Researcher: The target is a bacterial restriction endonuclease type IV Mrr domain-containing protein.

Target sequence: MDQMDHDLGELKDDILERRYRERAFAYFSPLVRRAHVVWGDELAALLEEAVEQGLLLQEEADEVALADVLVRGRRREDGTQVYLVVEVSWGVGISDVQRAGRRASLLAKTGTPTVPMVAGQWISEEAADLGRKMKVRQLIDRRAVSPDSP

Starting minibinder: SAREEFRELFRGYTPEETAAIFLDNVAELAERGDEDALEAFRYLVNEHREELGLDEPISAEDIERLAAVVAEEDDAIELVEAVARIRR

Folding the sequences together gives this model.
Amino acid sequence: MDQMDHDLGELKDDILERRYRERAFAYFSPLVRRAHVVWGDELAALLEEAVEQGLLLQEEADEVALADVLVRGRRREDGTQVYLVVEVSWGVGISDVQRAGRRASLLAKTGTPTVPMVAGQWISEEAADLGRKMKVRQLIDRRAVSPDSP
Amino acid sequence: SAREEFRELFRGYTPEETAAIFLDNVAELAERGDEDALEAFRYLVNEHREELGLDEPISAEDIERLAAVVAEEDDAIELVEAVARIRR
């Protein structure tokens, strides 16, 4: 029973993650124009170049590669290129917020600004508080939530 | 259906926001050949045609021309302006 509940949770997370990748334009457009998901060979090439240029250690690149969704787009206020670094979980916890922040900080070493984000159906109060403190954006129940909310 | 999916995805956006997102993404959707998404999105935008100030609905034939206009613009462009360009 516990193994089956664990497997169902992983399936929910996988389905949700796929949804954010396939419909990124609907979910991330409040933050960026022309949202483009970077994955597969494109992601590998980005990270390989960063390591070859000495911007990331291989182990840092490997950690960024574990991000659930990576979105490149143009910031609405000034048109500059940014990356959204998104951790997806059905129920968002503190560790999801921490991973988003860390992976966004690592990717920022490549010279392009990054925005850490968590996305899911619900978020614990503790994770929401941490996200506000760390400036990690929250997209909960298909809604973007400002990180500056009191 | 795709139309129902898009209505749900965009229920929290204004007509103006929906149109802006449509225009920003029409080129990528066309490039990857996602015809169901393009049709559903265009239908959704056309439901707001009067609010958006469009004299005529956006047709399936307009998509390639809209994509071309957007591909050459670095700055955001209003949907009504993009449509005006392809019709002149």
């Amino acid at each position: 029973m516990d193994q089956m509940d664990h497997d169902l949770g992983e399936l929910k997370d996988d389905i949700l993650e796929r949804r954010y990748r396939e419909r990124a334009f609907a979910y991330f457009s409040p933050l960026v124009r022309r949202a483009h998901v970077v994955w597969g060979d494109e992601l590998a090439a980005l990270l390989e170049e960063a390591v070859e240029q000495g911007l990331l250690l291989q182990e840092e690149a490997d950690e960024v590669a574990l991000a659930d969704v990576l979105v490149r787009g143009r910031r609405r206020e000034d048109g500059t290129q940014v990356y959204l670094v998104v951790e997806v979980s059905w129920g968002v916890g503190i560790s999801d917020v921490q991973r988003a922040g860390r992976r966004a900080s690592l990717l920022a070493k490549t010279g392009t600004p990054t925005v850490p984000m968590v996305a899911g159906q619900w978020i614990s109060e503790e994770a929401a508080d941490l996200g506000r403190k760390m400036k990690v954006r929250q997209l909960i129940d298909r809604r973007a939530v400002s990180p500056d909310s009191p | 259906s795709a139309r129902e999916e898009f209505r749900e995805l965009f229920r929290g956006y204004t007509p103006e926001e929906t149109a802006a997102i449509f225009l920003d993404n029409v080129a990528e959707l066309a490039e990857r050949g996602d015809e169901d998404a393009l049709e559903a999105f265009r239908y959704l935008v056309n439901e707001h045609r009067e609010e958006l100030g469009l004299d005529e609905p956006i047709s399936a034939e307009d998509i390639e021309r809209l994509a071309a206009v957007v591909a050459e613009e670095d700055d955001a462009i209003e949907l009504v302006e993009a449509v005006a360009r392809i019709r002149r």

Modeller: All structures and effects here come from computation, not from experimental measurement.

Researcher: The first variant combines I21D and V70D. Binder I21, in helix 2, rests against target F25 and S29, while V70, in helix 4, grazes target R34. What happens?

Modeller: It scores far below the starting design, which remains the parent, and no reliable binding mode emerges. A charge beside the ring of target F25 is probably costly, though the two replacements are not separated.

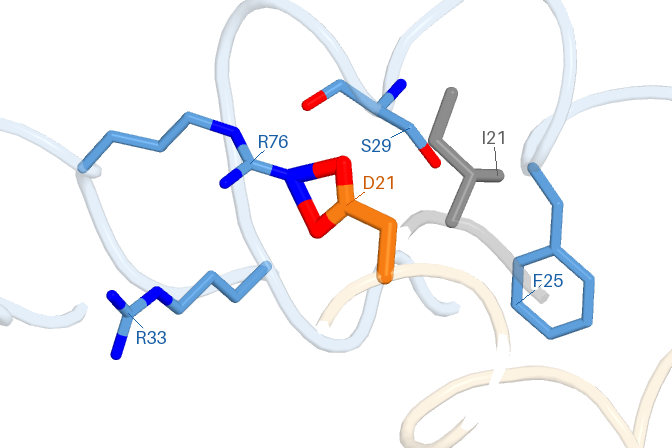
Binder I21D is shown with the old side chain in gray, the new one in orange, and target F25, S29, R33 and R76 in blue. Each close-up shows one of several predicted models, with close polar atoms joined by dashes; the discussion ignores those that don't recur across predictions.

Researcher: What about L9Y, R32Y and V70E? L9, in helix 1, contacts target R23, A26 and Y27. R32, in helix 2, hydrogen-bonds to the backbone of target E22 and lies near the like-charged target R23. V70 brushes target R34.

Modeller: The combination is predicted to be strongly deleterious, with no dependable pose. Any relief from charge repulsion may be outweighed by losing the arginine's hydrogen bond or by crowding at position 9.

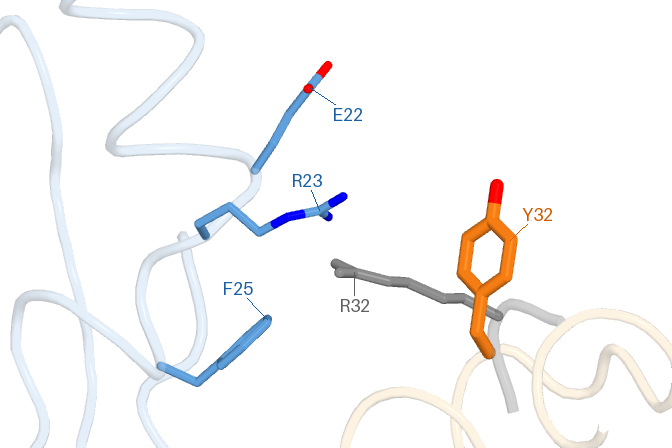
Binder R32Y is overlaid on the parent's pose, beside target E22, R23 and F25.

Researcher: F6, in helix 1, lies against target R23 and F25. How does F6D fare?

Modeller: It scores below the parent. The aspartate forms salt bridges with target R19 and R23, but it no longer touches target F25, and binder E5 loses its bridge to target R23. The new charge pairs apparently do not make up for the aromatic packing.

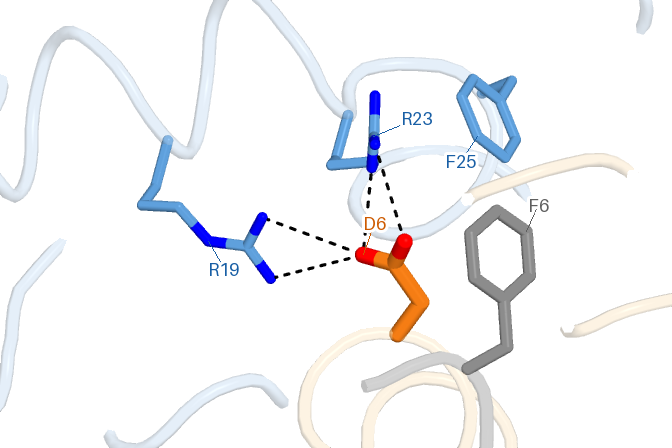
Binder F6D appears with target R19, R23 and F25.

Researcher: Next is L9Y with E73D. L9 sits against target R23, A26 and Y27, and the loop residue E73 has a backbone hydrogen bond with target R34.

Modeller: This variant falls far below the parent and cannot be placed with confidence. Both variants containing L9Y do badly, which suggests that tyrosine is too bulky there, but each carries other replacements too.

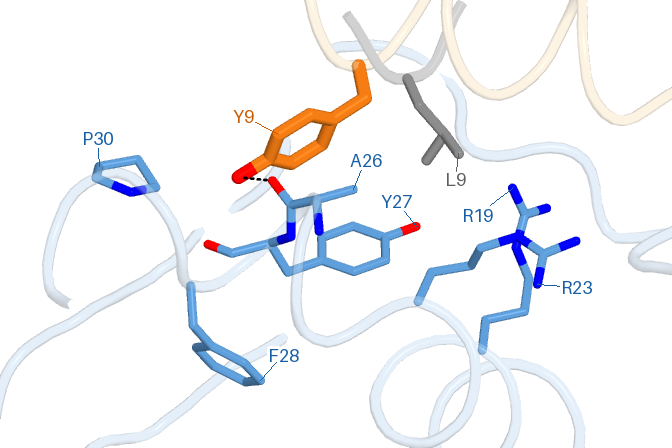
Binder L9Y is shown among target residues including R23, A26 and Y27.

Researcher: And F6W with Y13V? F6 contacts target R23 and F25. Y13, in the loop after helix 1, hydrogen-bonds to the backbone of target A26 and leans on target P30.

Modeller: The pair is predicted to be highly deleterious, leaving the pose uncertain. Tryptophan may not fit the space of phenylalanine, and valine has neither the reach nor the hydroxyl of tyrosine. Either could be responsible.

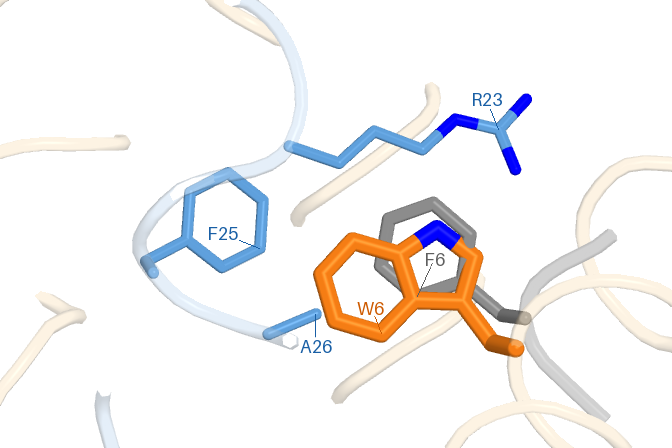
Binder F6W is drawn beside target R23, F25 and A26.

Researcher: What does Y13F do alone, at that same contact with target A26 and P30?

Modeller: It scores far below the parent, and no convincing complex forms. Only the hydroxyl is removed, so its hydrogen bond to the backbone of target A26 probably helps anchor this parent.

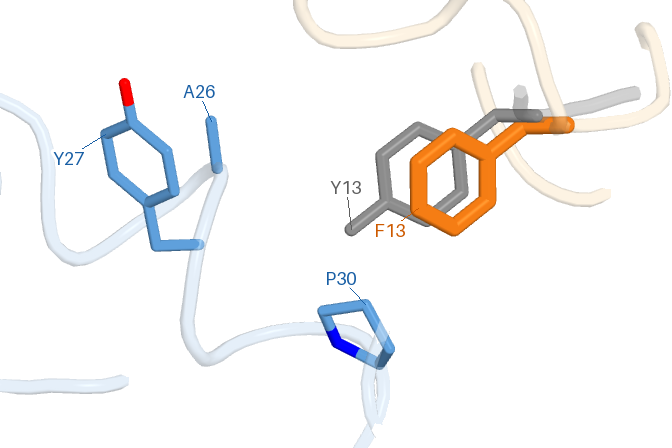
Binder Y13F appears with target A26, Y27 and P30.

Researcher: Consider D24E, E73L and D74E. D24, in helix 2, makes a salt bridge with target R33 and touches target R34. E73 has its backbone hydrogen bond with target R34, and its loop neighbour D74 has no consistent contact.

Modeller: Together they are predicted to be strongly deleterious, and the binder finds no settled position. The longer glutamate at 24 might misalign the salt bridge, while leucine at 73 removes an acid near the target's arginines.

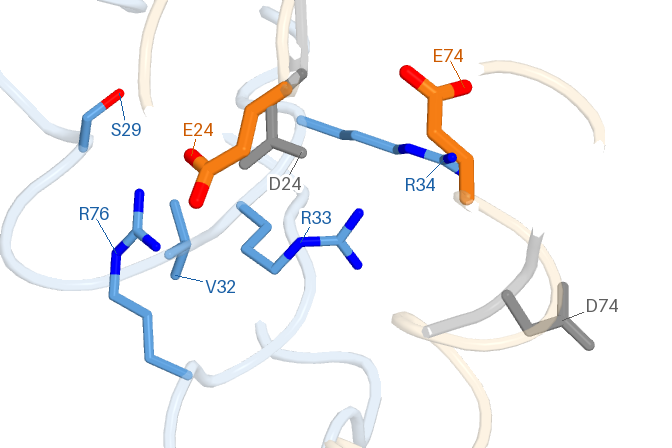
Binder D24E and D74E are superimposed on the parent's pose, with target residues including R33, R34 and R76.

Researcher: Another variant changes those two loop residues by E73W and D74Q, and adds E5Q. Binder E5, in helix 1, forms a salt bridge with target R23.

Modeller: It scores far below the parent, without a trustworthy pose. Every replacement removes a negative charge, which plausibly suits this arginine-rich surface poorly, although the bulk of tryptophan could also matter.

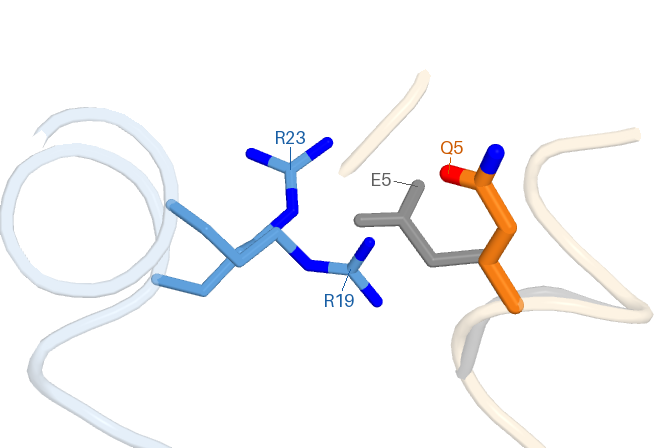
Binder E5Q is laid onto the parent's pose near target R19 and R23.

Researcher: What about I21Y with V70A? The isoleucine contacts target F25 and S29, and the valine just reaches target R34.

Modeller: This pair is predicted to be beneficial and becomes the parent. Y21 lies against target S29, P30 and R76, and A70 makes a backbone hydrogen bond with target R34. Binder L9 and Y13 also gain hydrogen bonds to target R142, through the backbone in the case of L9. The ring may cover more surface while alanine allows a closer approach, but neither can take the credit alone.

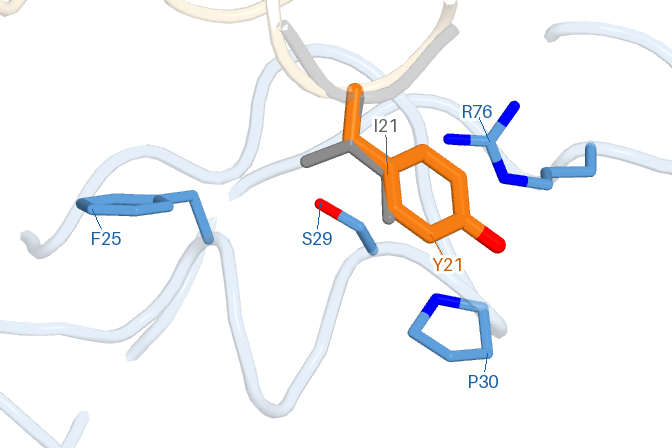
Binder I21Y is shown with target F25, S29, P30 and R76.

Researcher: On that parent come Y13R, L29Y and E73D. Y13 contacts target A26, P30 and R142, L29 in helix 2 touches target F25, and E73 has its backbone bond with target R34.

Modeller: The result is far below the parent, with no well-defined pose. Arginine at 13 may be repelled by target R142, and tyrosine at 29 may crowd target F25.

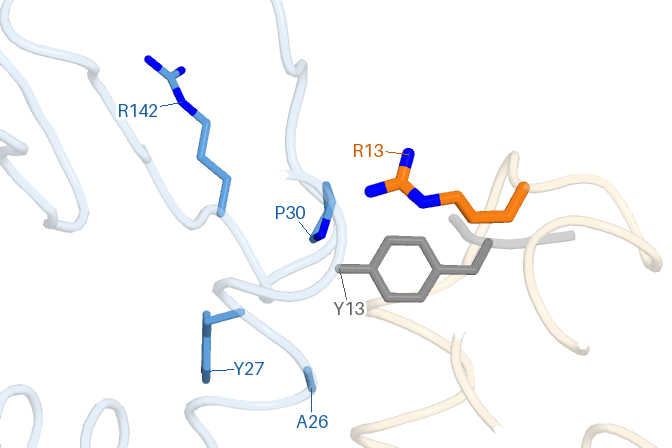
Binder Y13R appears beside target A26, Y27, P30 and R142.

Researcher: How about E5D, L9K and Y21N? E5 pairs with target R23, L9 meets target R23, A26, Y27 and R142, and Y21 covers target S29, P30 and R76.

Modeller: They are predicted to be severely deleterious, and the binding mode is unresolved. Lysine brings positive charge toward target arginines, while the other two replacements shorten side chains that make contacts. All could contribute.

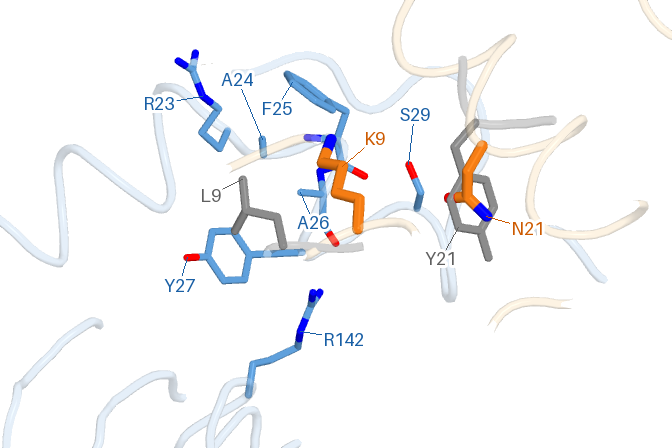
Binder L9K and Y21N are overlaid on the parent's pose, with target residues including R23, F25, Y27, S29 and R142.

Researcher: Suppose the replacements are E5Q, at the bridge to target R23, and Y21F, against target S29, P30 and R76.

Modeller: That variant also scores far below the parent and gives no reliable pose. Shapes change little, so the lost charge at 5, the lost hydroxyl at 21, or both are the likely cause.

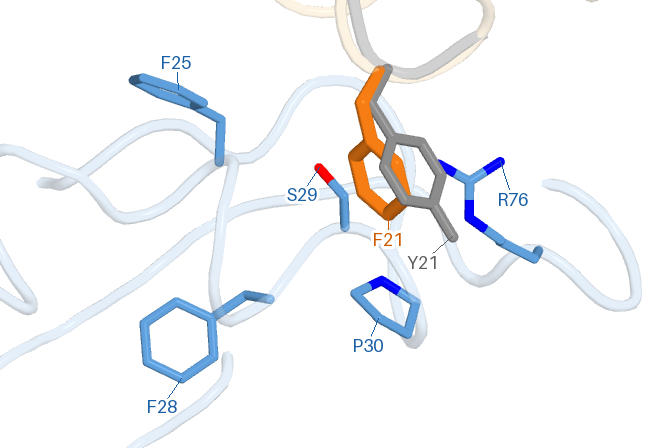
Binder Y21F is placed on the parent's pose among target F25, F28, S29, P30 and R76.

Researcher: Binder L29 rests on target F25. What is the effect of L29F?

Modeller: It is predicted to be deleterious. F29 still touches target F25, but binder E28 loses its hydrogen bond to target H36. The larger ring may disturb how this part of helix 2 sits.

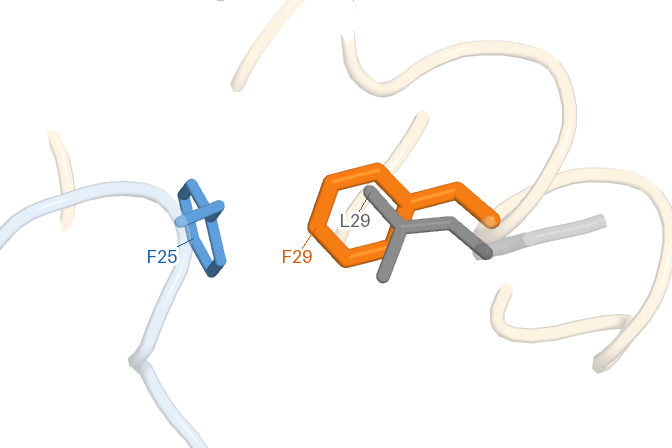
Binder L29F is drawn with target F25.

Researcher: And L9M? The leucine contacts target R23, A26 and Y27, with a backbone hydrogen bond to target R142.

Modeller: It scores below the parent. Methionine keeps the same contacts, so they do not explain the drop. Its greater flexibility is one possible cost.

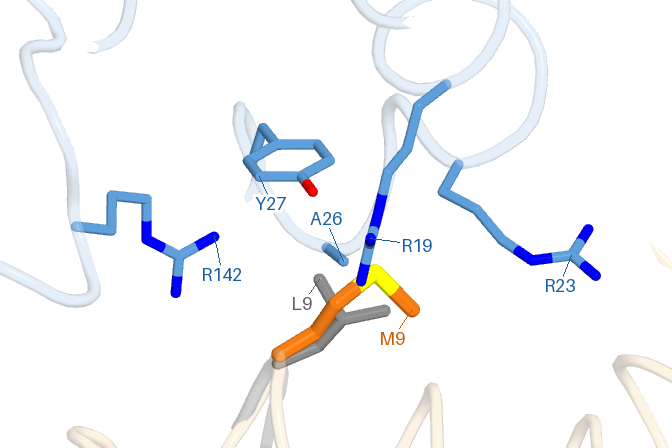
Binder L9M appears with target R19, R23, A26, Y27 and R142.

Researcher: Next are Y21I, A27D and E31A, all in helix 2. Y21 touches target S29, P30 and R76, whereas A27 and E31 make no lasting contact.

Modeller: This variant scores above the parent and takes its place. I21 returns to target F25 and S29, D27 forms a salt bridge with target R34, and A31 has no steady partner. Binder D24 gains a backbone hydrogen bond with target R34 but loses a bridge to target R76. The hydrogen bonds from Y13 to target R142 and from A70 to target R34 also go. The new salt bridge is a plausible source of the gain, though A27D is not isolated.

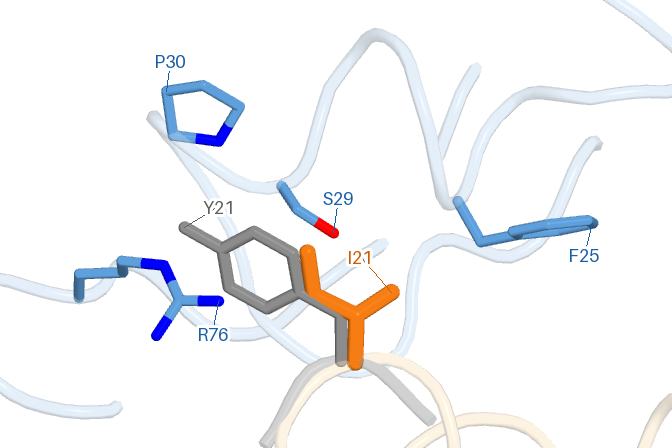
Binder Y21I is shown beside target F25, S29, P30 and R76.

Researcher: In this parent, the loop residue A76 sits against target R33. What does A76L do?

Modeller: The replacement is predicted to be deleterious. Leucine only skims target R33, and binder D74 loses its backbone hydrogen bond with that arginine. A small side chain probably lets the loop lie closer.

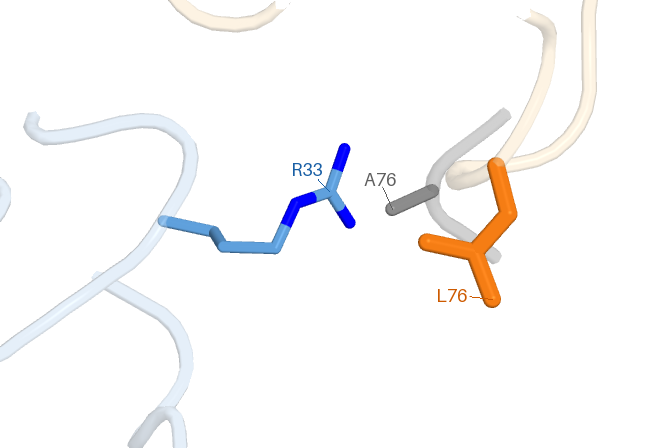
Binder A76L appears next to target R33.

Researcher: Binder A70 now only brushes target R34. How does A70V compare?

Modeller: It is predicted to be beneficial and is carried forward. Valine touches target R34 just as lightly, so the contacts offer no explanation. The result does caution against crediting alanine for the earlier gain alongside I21Y.

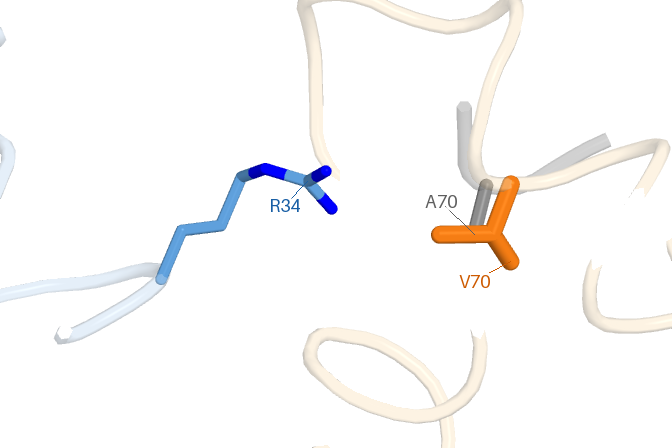
Binder A70V is drawn with target R34.

Researcher: What about E5S, E8K and F10L in helix 1? E5 bridges to target R23, E8 grazes target R143, and F10 rests on target A26.

Modeller: The variant scores far below the parent, and the binder shifts. S5 and L10 make only glancing contact with target R19 and A26 respectively, and K8 has no stable partner. Binder L9, F22 and E28 lose their packing against target R23, F25 and H36 respectively. Y13 gains contact with target P30, and D24 with target R33 and R76, but these apparently cannot offset a less acidic, less well packed helix 1.

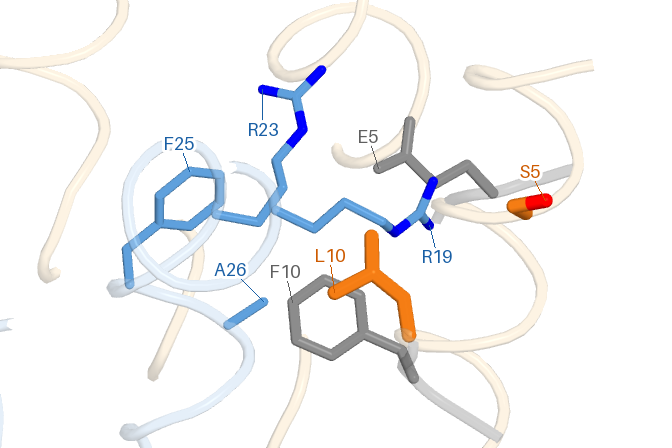
Binder E5S and F10L are shown with target R19, R23, F25 and A26.

Researcher: Which design is best overall?

Modeller: It is the variant produced by A70V: SAREEFRELFRGYTPEETAAIFLDNVDELAARGDEDALEAFRYLVNEHREELGLDEPISAEDIERLAAVVAEEDDAIELVEAVARIRR

It scores far above the start, with a confidently predicted interface. Positions 21 and 70 have returned to their original residues, so the only net replacements are A27D and E31A.

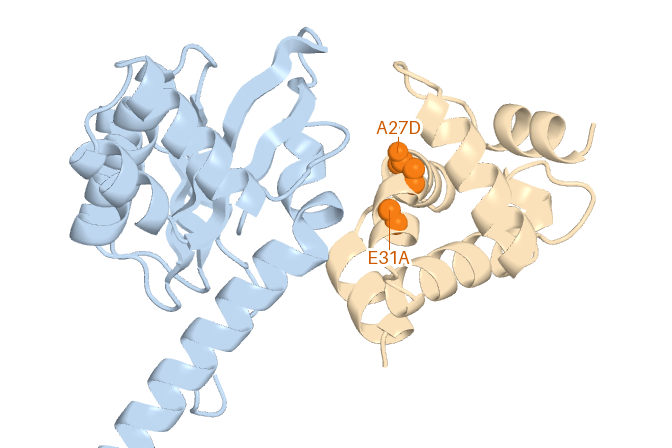
The whole final complex shows the target in pale blue and the binder in pale orange, with the A27D and E31A side chains as orange spheres.

Researcher: So what does this target want from a binder?

Modeller: The predictions favor a hydrophobic patch bordered by acids. Binder F6, I21, F22, N25 and L29 gather around target F25, while L9 meets target R23 and Y27, and F10 meets target A26. At the edges, E5 and D34 pair with target R23, D24 with target R33, and D27 with target R34. Hydrogen bonds join E28 to target H36 and R32 to the backbone of target E22, and a backbone bond links D74 with target R33.

They also favor phenylalanine at 6, leucine at 9 and 29, alanine at 76 and, in the final setting, valine at 70. The Y13 hydroxyl matters in the starting design, although Y13 is not among the final contacts. Position 21 accommodates isoleucine, or tyrosine alongside A70. The predictions argue against trading hydrophobic contacts for charged side chains, enlarging residues that already fit, and stripping acids that face the target's arginines, though that last lesson rests on combined replacements.